Our target is the UPF0125 protein CGU29_11225 from Pseudomonadota, possibly just one domain of it: MKIEVIYAGRQRQAIVAVNVEDDASIEAAIRKSGILQQFPEIDLASQKVGIFGKPKPLDTLLKAGDRIEIYRPAMAGARKRSGGDEADSE

Our starting binder is an antibody Fv: VH: EVQLVESGGGLVQPGRSLRLSCAASGFTFSDHNMHWARQVPGKGLEWVSGIQSQGGSAEYADSVKGRFAMSRDNAKNSLYLEMNSLRTEDTALYYCAKEALVTTNSLNSGLDVWGQGTTVTVSS VL: DIQMTQSPSSLSASVGDRVTITCRASQSVLIFLSWYQQKPGKAPKLLINSISNLQSGVPPWFSGSGSGTDFTLTISSLQPEDFATYYCQQSRLRRQTFGQGTKVEIK

Predicted structure:
């Protein structure tokens, strides 16, 4: 199944298409896409990911046509505001 | 040349059904997500539905969800919209549109090719 | 769902004017913001994708800018062929939405 993986940083951005098995996880698709090699600054331990604007665990199973979003790193000591977090905006 | 041609529009009474078709040519249809949009004359654009390149799940605007069913036949390079329980507010010009491919060198996901549309009029 | 609000709904301008159209999203759309031009009786034409990426054949006096929830289409020197209606669109979510449109008319 075809999956899109997006890194939308403030300075650097990419969308990569990848074909994965029907039971692939978010993490599996990210690693197969090659986006981690293109952007070595991505650290999945500290950065949230999501599907179509909704944060998801890395072990979430994908559906055909899903678009994975890799969000900017959380700032150390940042406080979450009501109605949003850094995954939804700059 | 990339081309989308809609057909199947017409005049129908409220509560009836209509099936729109979109014939695609000039590109690898099975690689592209496809969409329907509509426009009441003199009004703005409204996204209606979208379907992924290999079929599977379709998504719908709230205004049509449960009444419209979008499908595609990749072997025939064709996109369909089954419109059931039609209402007067469904009266519009219906467009078929192609989503651009995403590549490692392009952040392009807009609707880059549109048909000329087919008119649906729902009236007593 | 993400609501897209354009401003103004219409404007009148002269050839050579700088025109600015804004689009505000009810939540972040990341990079998934496109601009379309539509002339009467014609299908919409994609002008700009991914906030600022001009499509092939689009004149260089068009530009797009913004981030997150606030976006701007700029026509730096309006030409006679640029009188049209302009739409923004988010495609971050599966359910996409257009702005209501901005009609640019000759003064």
């Amino acid at each position: 199944m075809k999956i899109e993986v997006i890194y939308a940083g403030r300075q650097r951005q990419a969308i990569v298409a990848v074909n994965v098995e029907d039971d692939a996880s978010i993490e599996a698709a990210i690693r197969k896409s090659g986006i981690l090699q293109q952007f070595p600054e991505i650290d999945l331990a500290s950065q949230k990911v999501g599907i179509f604007g909704k944060p998801k665990p890395l072990d979430t199973l994908l559906k055909a046509g899903d678009r994975i979003e890799i969000y900017r790193p959380a700032m150390a000591g940042a406080r979450k505001r009501s109605g949003g977090d850094e995954a939804d905006s700059e | 040349e990339v081309q989308l041609v809609e057909s199947g529009g017409g005049l129908v009474q409220p509560g009836r059904s209509l099936r729109l078709s979109c014939a695609a040519s000039g590109f690898t249809f099975s690689d592209h997500n496809m969409h329907w949009a509509r426009q009441v004359p003199g009004k703005g654009l409204e996204w209606v539905s979208g379907i992924q390149s290999q079929g599977g799940s379709a998504e719908y605007a709230d205004s049509v969800k449960g009444r419209f069913a979008m499908s595609r036949d990749n072997a025939k390079n064709s996109l369909y919209l089954e419109m059931n329980s039609l209402r007067t507010e469904d009266t519009a010009l219906y467009y078929c549109a192609k989503e651009a491919l995403v590549t490692t060198n392009s952040l392009n996901s807009g609707l880059d090719v549109w048909g000329q549309g087919t008119t649906v009029t729902v009236s007593s | 769902d993400i609501q897209m609000t354009q401003s103004p709904s219409s404007l009148s301008a002269s050839v050579g004017d700088r025109v600015t159209i804004t689009c505000r999203a009810s939540q972040s759309v990341l990079i998934f913001l496109s601009w379309y031009q539509q002339k009467p009786g014609k299908a919409p034409k994609l002008l700009i994708n991914s906030i600022s990426n001009l499509q092939s054949g689009v004149p260089p006096w068009f530009s797009g800018s913004g981030s997150g929830t606030d976006f701007t289409l700029t026509i730096s020197s309006l030409q006679p062929e640029d009188f049209a209606t302009y739409y923004c669109q988010q495609s971050r979510l599966r359910r996409q939405t257009f702005g209501q449109g901005t009609k640019v008319e000759i003064k």

The site lies mostly on the target's strands, around E4, I6, Q13, I15, R67 and E69, with loop residues F52 and A64 to D66 alongside. Numbering is sequential along each chain; binder residues carry VH or VL, and the rest are the target's. The structures are models, and every verdict comes from a prediction of the interface, with no affinity measured.

We begin with VH L107->H, VL R92->K and VL L93->I, and predicted affinity falls. Originally, VH L107 rests against I15, VL L93 grazes F52, and VL R92 forms a salt bridge with E69 and a backbone hydrogen bond to R67. The variant cannot be placed reliably, and we cannot single out a cause.

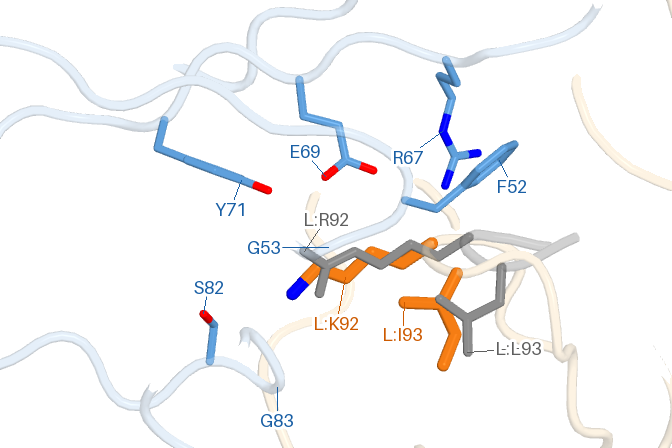
VL R92->K and VL L93->I near F52, R67 and E69, with old side chains gray, new ones orange and target residues blue. These views use one predicted model apiece and draw its polar contacts as dashes; only those that persist from model to model count as bonds in the text.

With VL L30->R, computed binding goes down sharply. This CDR-L1 leucine lies against E69. Arginine might seem a natural partner for glutamate, but no dependable pose emerges, so a nearby acid is evidently not enough to justify a positive charge.

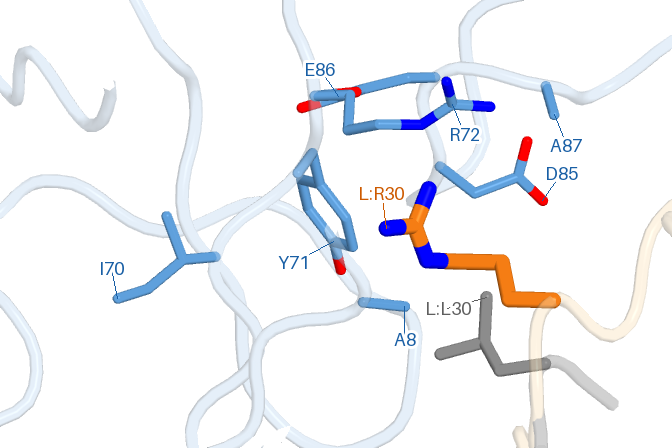
VL L30->R with A8, Y71 and R72.

VL L30->F also ranks worse than the start. Phenylalanine keeps the position hydrophobic, yet the binding mode becomes uncertain. Leucine's size and shape may be what suits the space beside E69.

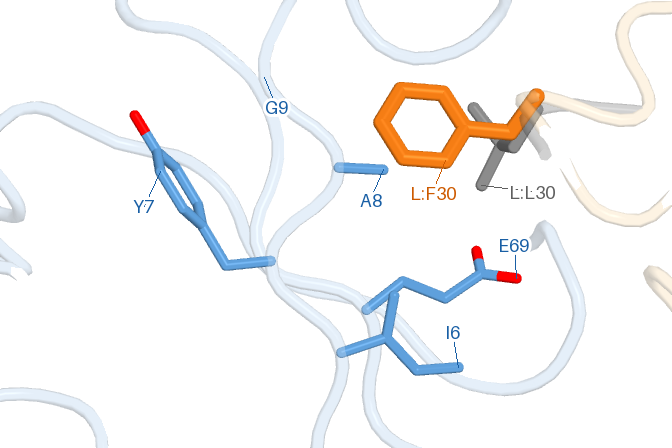
VL L30->F, laid onto the earlier pose, near I6, A8 and E69.

In CDR-L3, VL R94->S brings a predicted loss. The arginine does two jobs, lying against F52 and pairing with D66. Serine is probably too short for the first and has no charge for the second, and the model settles on no clear pose.

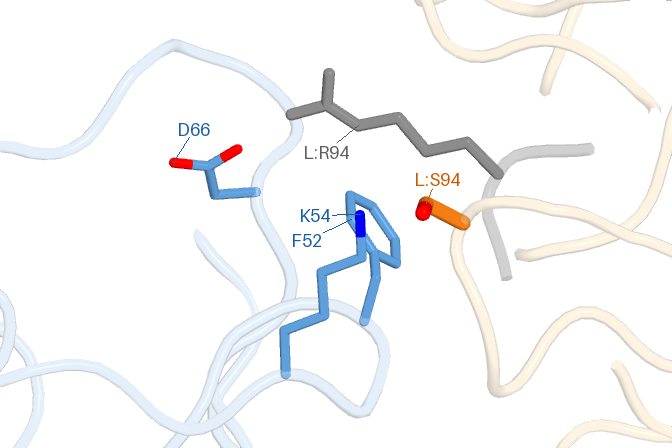
VL R94->S with F52, K54 and D66.

VL R92->K, now alone, is disfavored by the calculation. The charge survives, but the complex is no longer placed with confidence. Arginine's longer reach and broad guanidinium group may engage E69 in a way that lysine cannot.

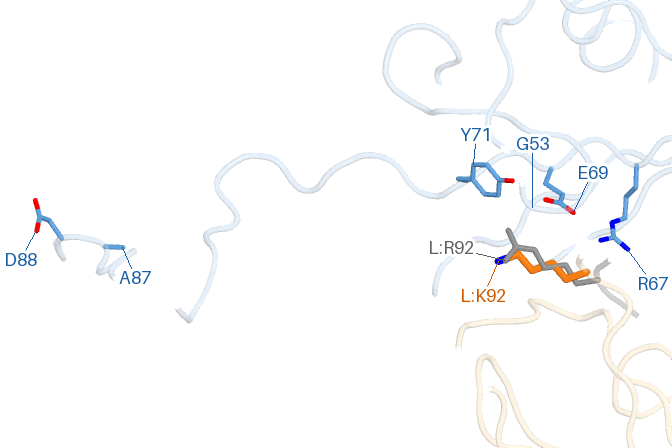
VL R92->K with R67, E69 and Y71.

Combine VH Q52->I, VL I31->L and VL R92->N, and predicted affinity falls. Isoleucine cannot make the side-chain hydrogen bond from VH Q52 to the A64 backbone, and asparagine cannot replace the salt bridge to E69. The residue facing Q13 and I15 also changes shape. Without a trustworthy pose, these effects stay entangled.

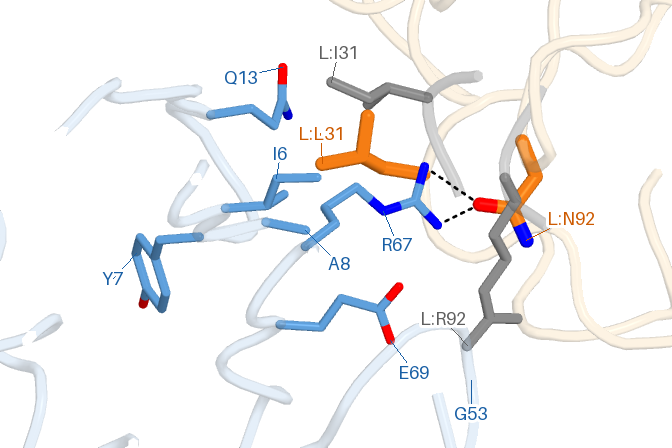
VL I31->L and VL R92->N with Q13, R67 and E69.

VH T103->H, VL S28->K and VL L30->G together give a large predicted loss. VH T103 only brushes I15, and VL S28 has no lasting contact. Removing the leucine against E69 is therefore a plausible cause, though it is not isolated and the new pose is unresolved.

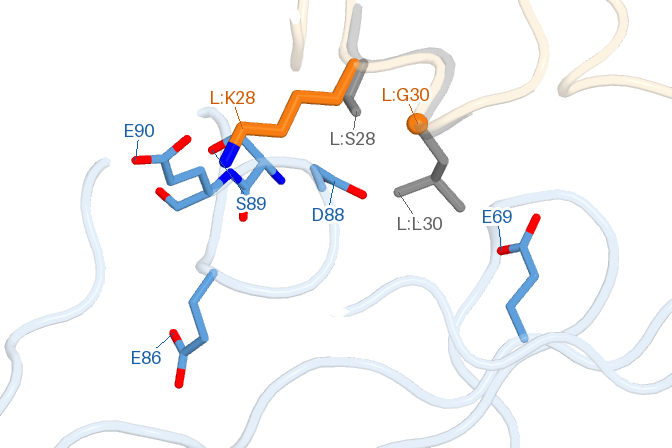
VL L30->G and VL S28->K, laid onto the earlier pose, near E69 and D88.

With VH Q52->M, VH S53->P and VH L107->P, computed binding is essentially unchanged. Methionine stays against G65 but gives up the hydrogen bond to A64. VH P53 makes no steady contact, and VH P107 only skims I15. Neither that bond nor the leucine's packing looks essential.

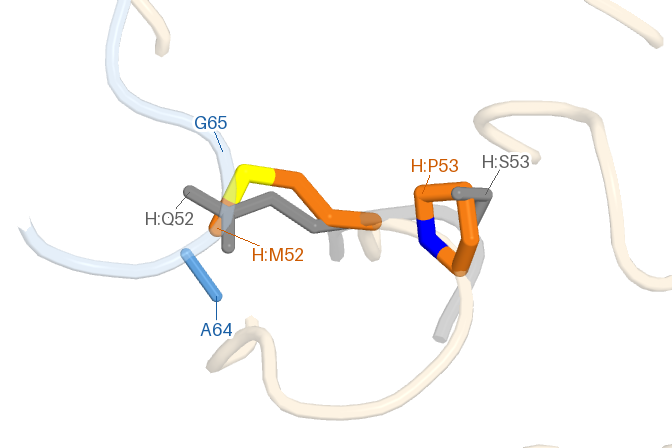
VH Q52->M and VH S53->P beside A64 and G65.

The variant with VL L30->Y, VL R92->D and VL R94->L ranks worse, so we still keep the starting design. Both arginines that pair with E69 and D66 are gone, and an aspartate could repel E69. No reliable pose is found, and the blame cannot be divided.

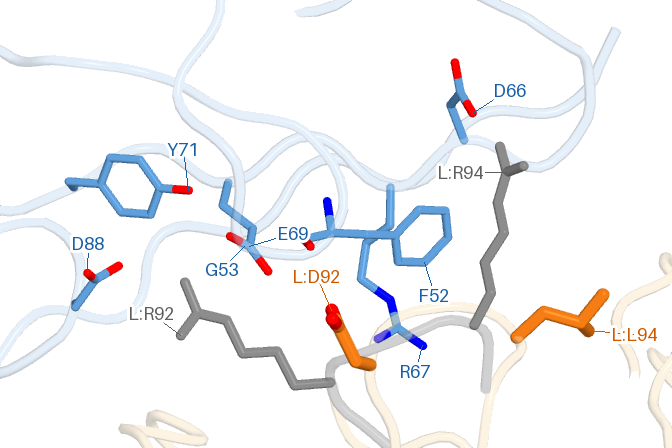
VL R92->D and VL R94->L, laid onto the earlier pose, with F52, D66 and E69.

Next comes VL I31->F, and predicted affinity rises substantially. Isoleucine reaches Q13 and I15; phenylalanine keeps both and adds I6 and A8. The pose shifts, and VH Q52 trades its hydrogen bond to A64 for packing there. The broad ring probably helps by covering more of this largely hydrophobic strand surface. This becomes the best design so far.

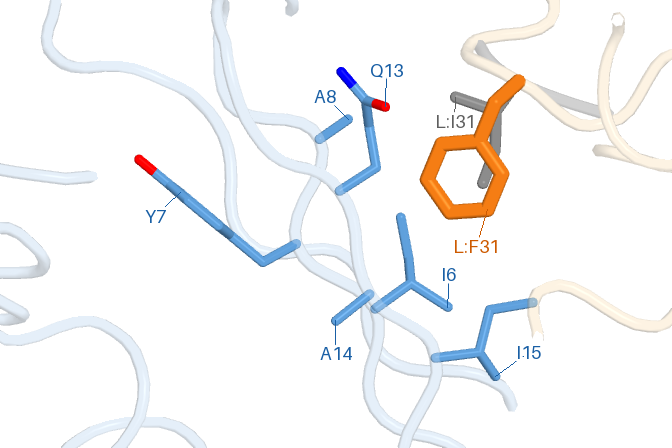
VL I31->F with I6, A8, Q13 and I15.

On that design, VH N105->V ranks about the same. Asparagine hardly meets Q38, whereas valine nestles against V16 and Q38. VH V102 also reaches V16, and VH S106 forms a backbone hydrogen bond with I15, while VH Q52 comes off A64. The added contacts bring no clear predicted benefit, and the substitution is set aside.

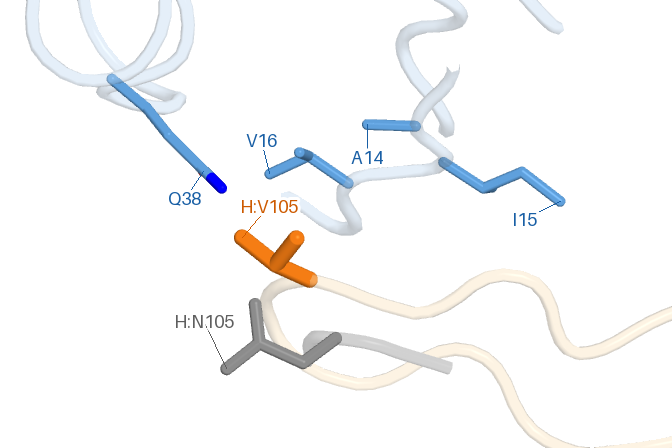
VH N105->V with I15, V16 and Q38.

VL R94->L is strongly disfavored by the calculation. Leucine still lies against F52, but the salt bridge to D66 disappears. Elsewhere, VH Q52 leaves A64, and VH E99 no longer sits close to the like-charged E4. Since the F52 contact survives, the missing charge pair is the likeliest explanation.

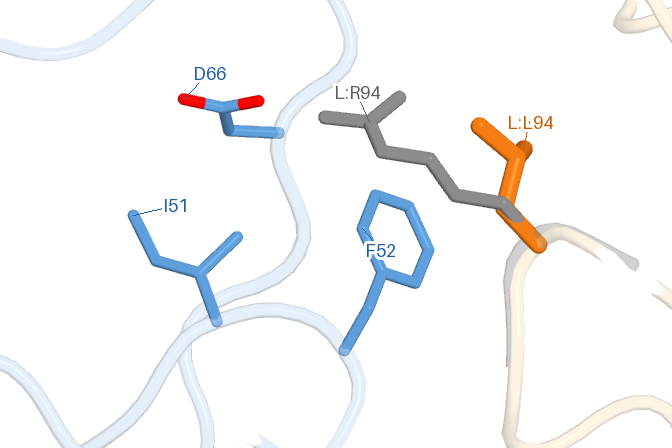
VL R94->L with F52 and D66.

For VL R94->Y, computed binding again goes far down. A ring could in principle stack on F52, but tyrosine offers D66 no positive charge, and the pose becomes uncertain. That fits what we see with serine and leucine.

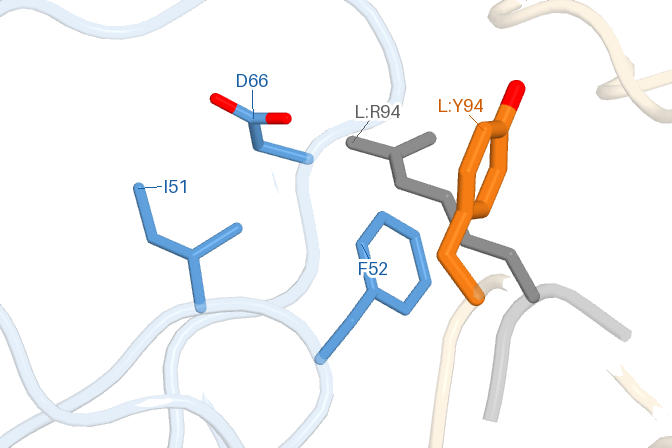
VL R94->Y with I51, F52 and D66.

VL F32->L yields a predicted gain and becomes the best design so far. Phenylalanine presses on I6, I15 and R67, while leucine touches them only lightly. The new contacts are in CDR-H3: VH V102 meets V16 and A17, and VH T103 makes a backbone hydrogen bond with A17. Perhaps the smaller side chain lets that loop settle along the strand.

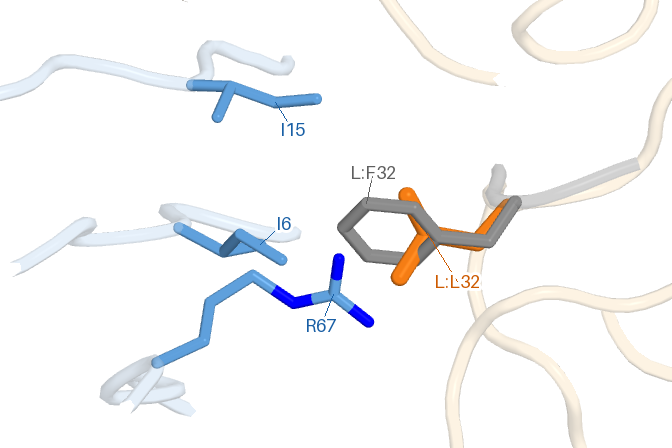
VL F32->L with I6, I15 and R67.

Adding VH Q52->N, VH Q54->E and VH N105->V is favored by the calculation, and we carry all three forward. VH N52 keeps G65 but lets go of A64. Where VH Q54 grazed K2, glutamate lies against M1 and hydrogen-bonds to the K2 backbone. VH V105 exchanges the asparagine's hydrogen bond to Q38, present in the preceding design, for packing on V16, Q38 and F39. The VH V102 backbone also bonds to K2. Valine alone made no clear difference earlier, so the credit belongs to the set.

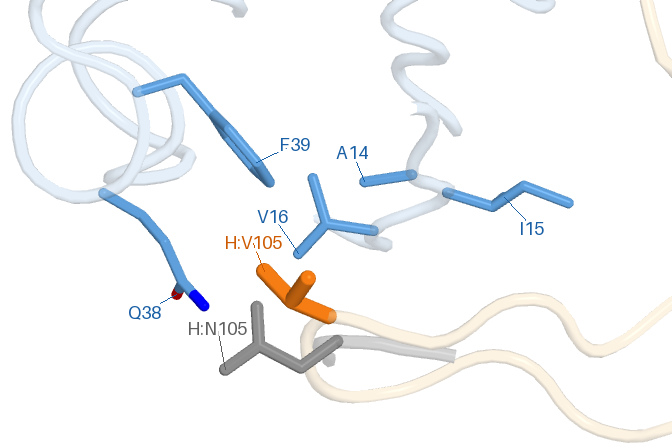
VH N105->V with V16, Q38 and F39.

With VH S57->T, VH V105->N and VL L93->S, predicted affinity falls. Threonine preserves the hydrogen bond to the A64 backbone, and VL position 93 stays marginal. Asparagine only brushes V16, Q38 and F39, and VH V102 loses its bond to K2. Looser CDR-H3 packing may be responsible, but three things change at once.

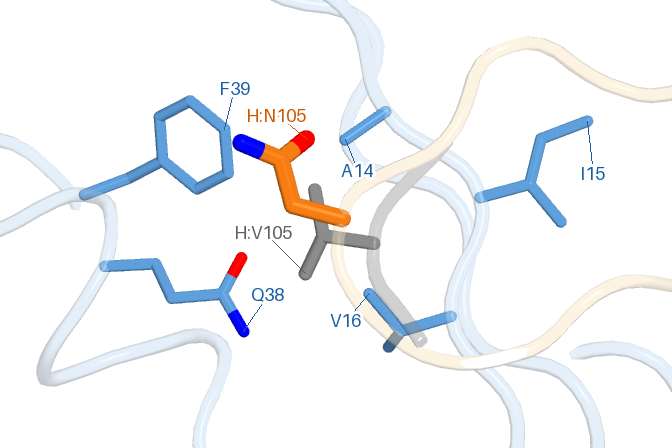
VH V105->N with V16, Q38 and F39.

VH T104->W, VH V105->L and VL R94->V rank far worse, with no credible pose. VH T104 only skims I15 and V16, and two larger side chains might crowd this loop. Yet the variant also removes the arginine that pairs with D66, which could be enough by itself.

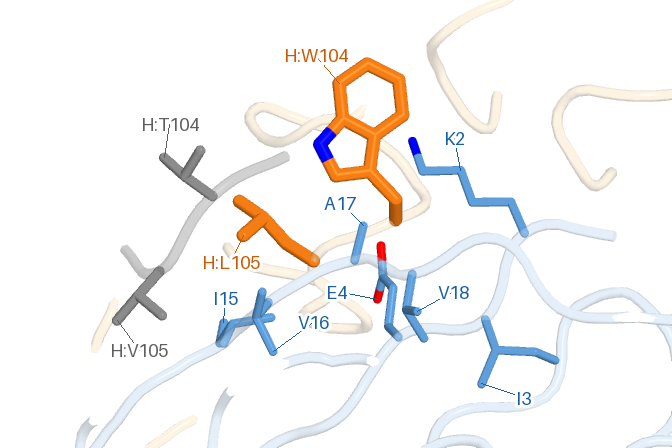
VH T104->W and VH V105->L, laid onto the earlier pose, near I15, V16 and A17.

VL F31->D produces a steep predicted loss, and the pose is no longer well defined. A small, charged side chain replaces the ring covering I6, A8, Q13 and I15. It probably covers less of the patch and is costly to bury there.

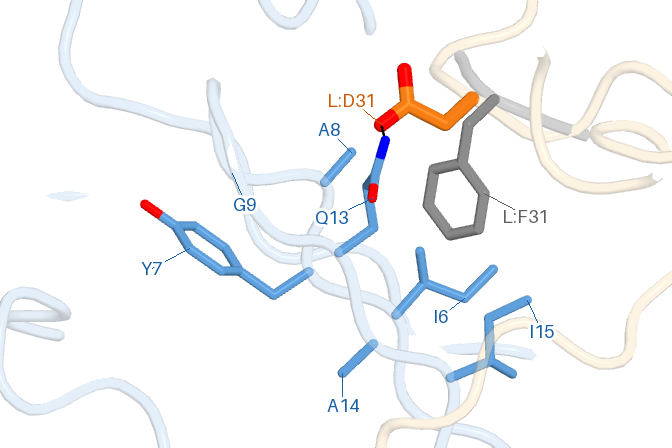
VL F31->D with I6, A8, Q13 and I15.

The best design overall therefore carries VL I31->F, VL F32->L, VH Q52->N, VH Q54->E and VH N105->V. It ranks far better than the start, with a confidently predicted interface: VH: EVQLVESGGGLVQPGRSLRLSCAASGFTFSDHNMHWARQVPGKGLEWVSGINSEGGSAEYADSVKGRFAMSRDNAKNSLYLEMNSLRTEDTALYYCAKEALVTTVSLNSGLDVWGQGTTVTVSS VL: DIQMTQSPSSLSASVGDRVTITCRASQSVLFLLSWYQQKPGKAPKLLINSISNLQSGVPPWFSGSGSGTDFTLTISSLQPEDFATYYCQQSRLRRQTFGQGTKVEIK

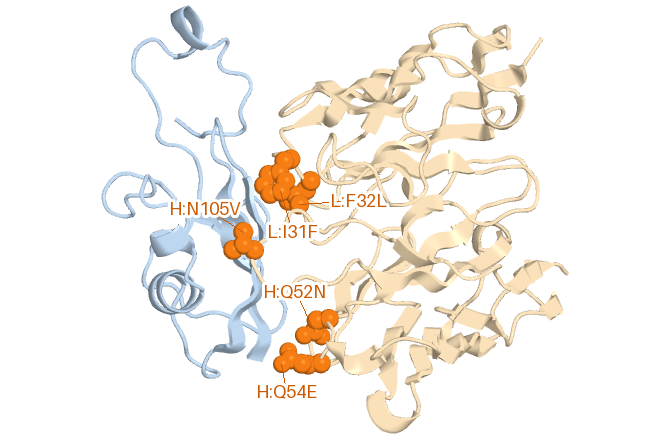
The final complex, with the target pale blue, the binder pale orange and the changed side chains as orange spheres.

So what does this target want? The predictions favor an aromatic ring at VL 31 over I6, A8, Q13 and I15, flanked by leucines at VL 30 and VL 32. They favor arginine at VL 92 for E69, and at VL 94 for both D66 and F52.

In the favored model, CDR-H3 follows the strand from I15 to A17, with backbone hydrogen bonds from VH T103 and VH S106 and hydrophobic packing from VH V102. VH N52, VH E54 and VH V105 are supported as a group, touching G65, the target's N-terminus and the patch around V16 and F39.

The calculations argue against replacing either arginine, even with lysine at VL 92, against arginine or a ring at VL 30, and against an acid at VL 31. Extra contacts or a larger side chain do not by themselves promise a predicted gain.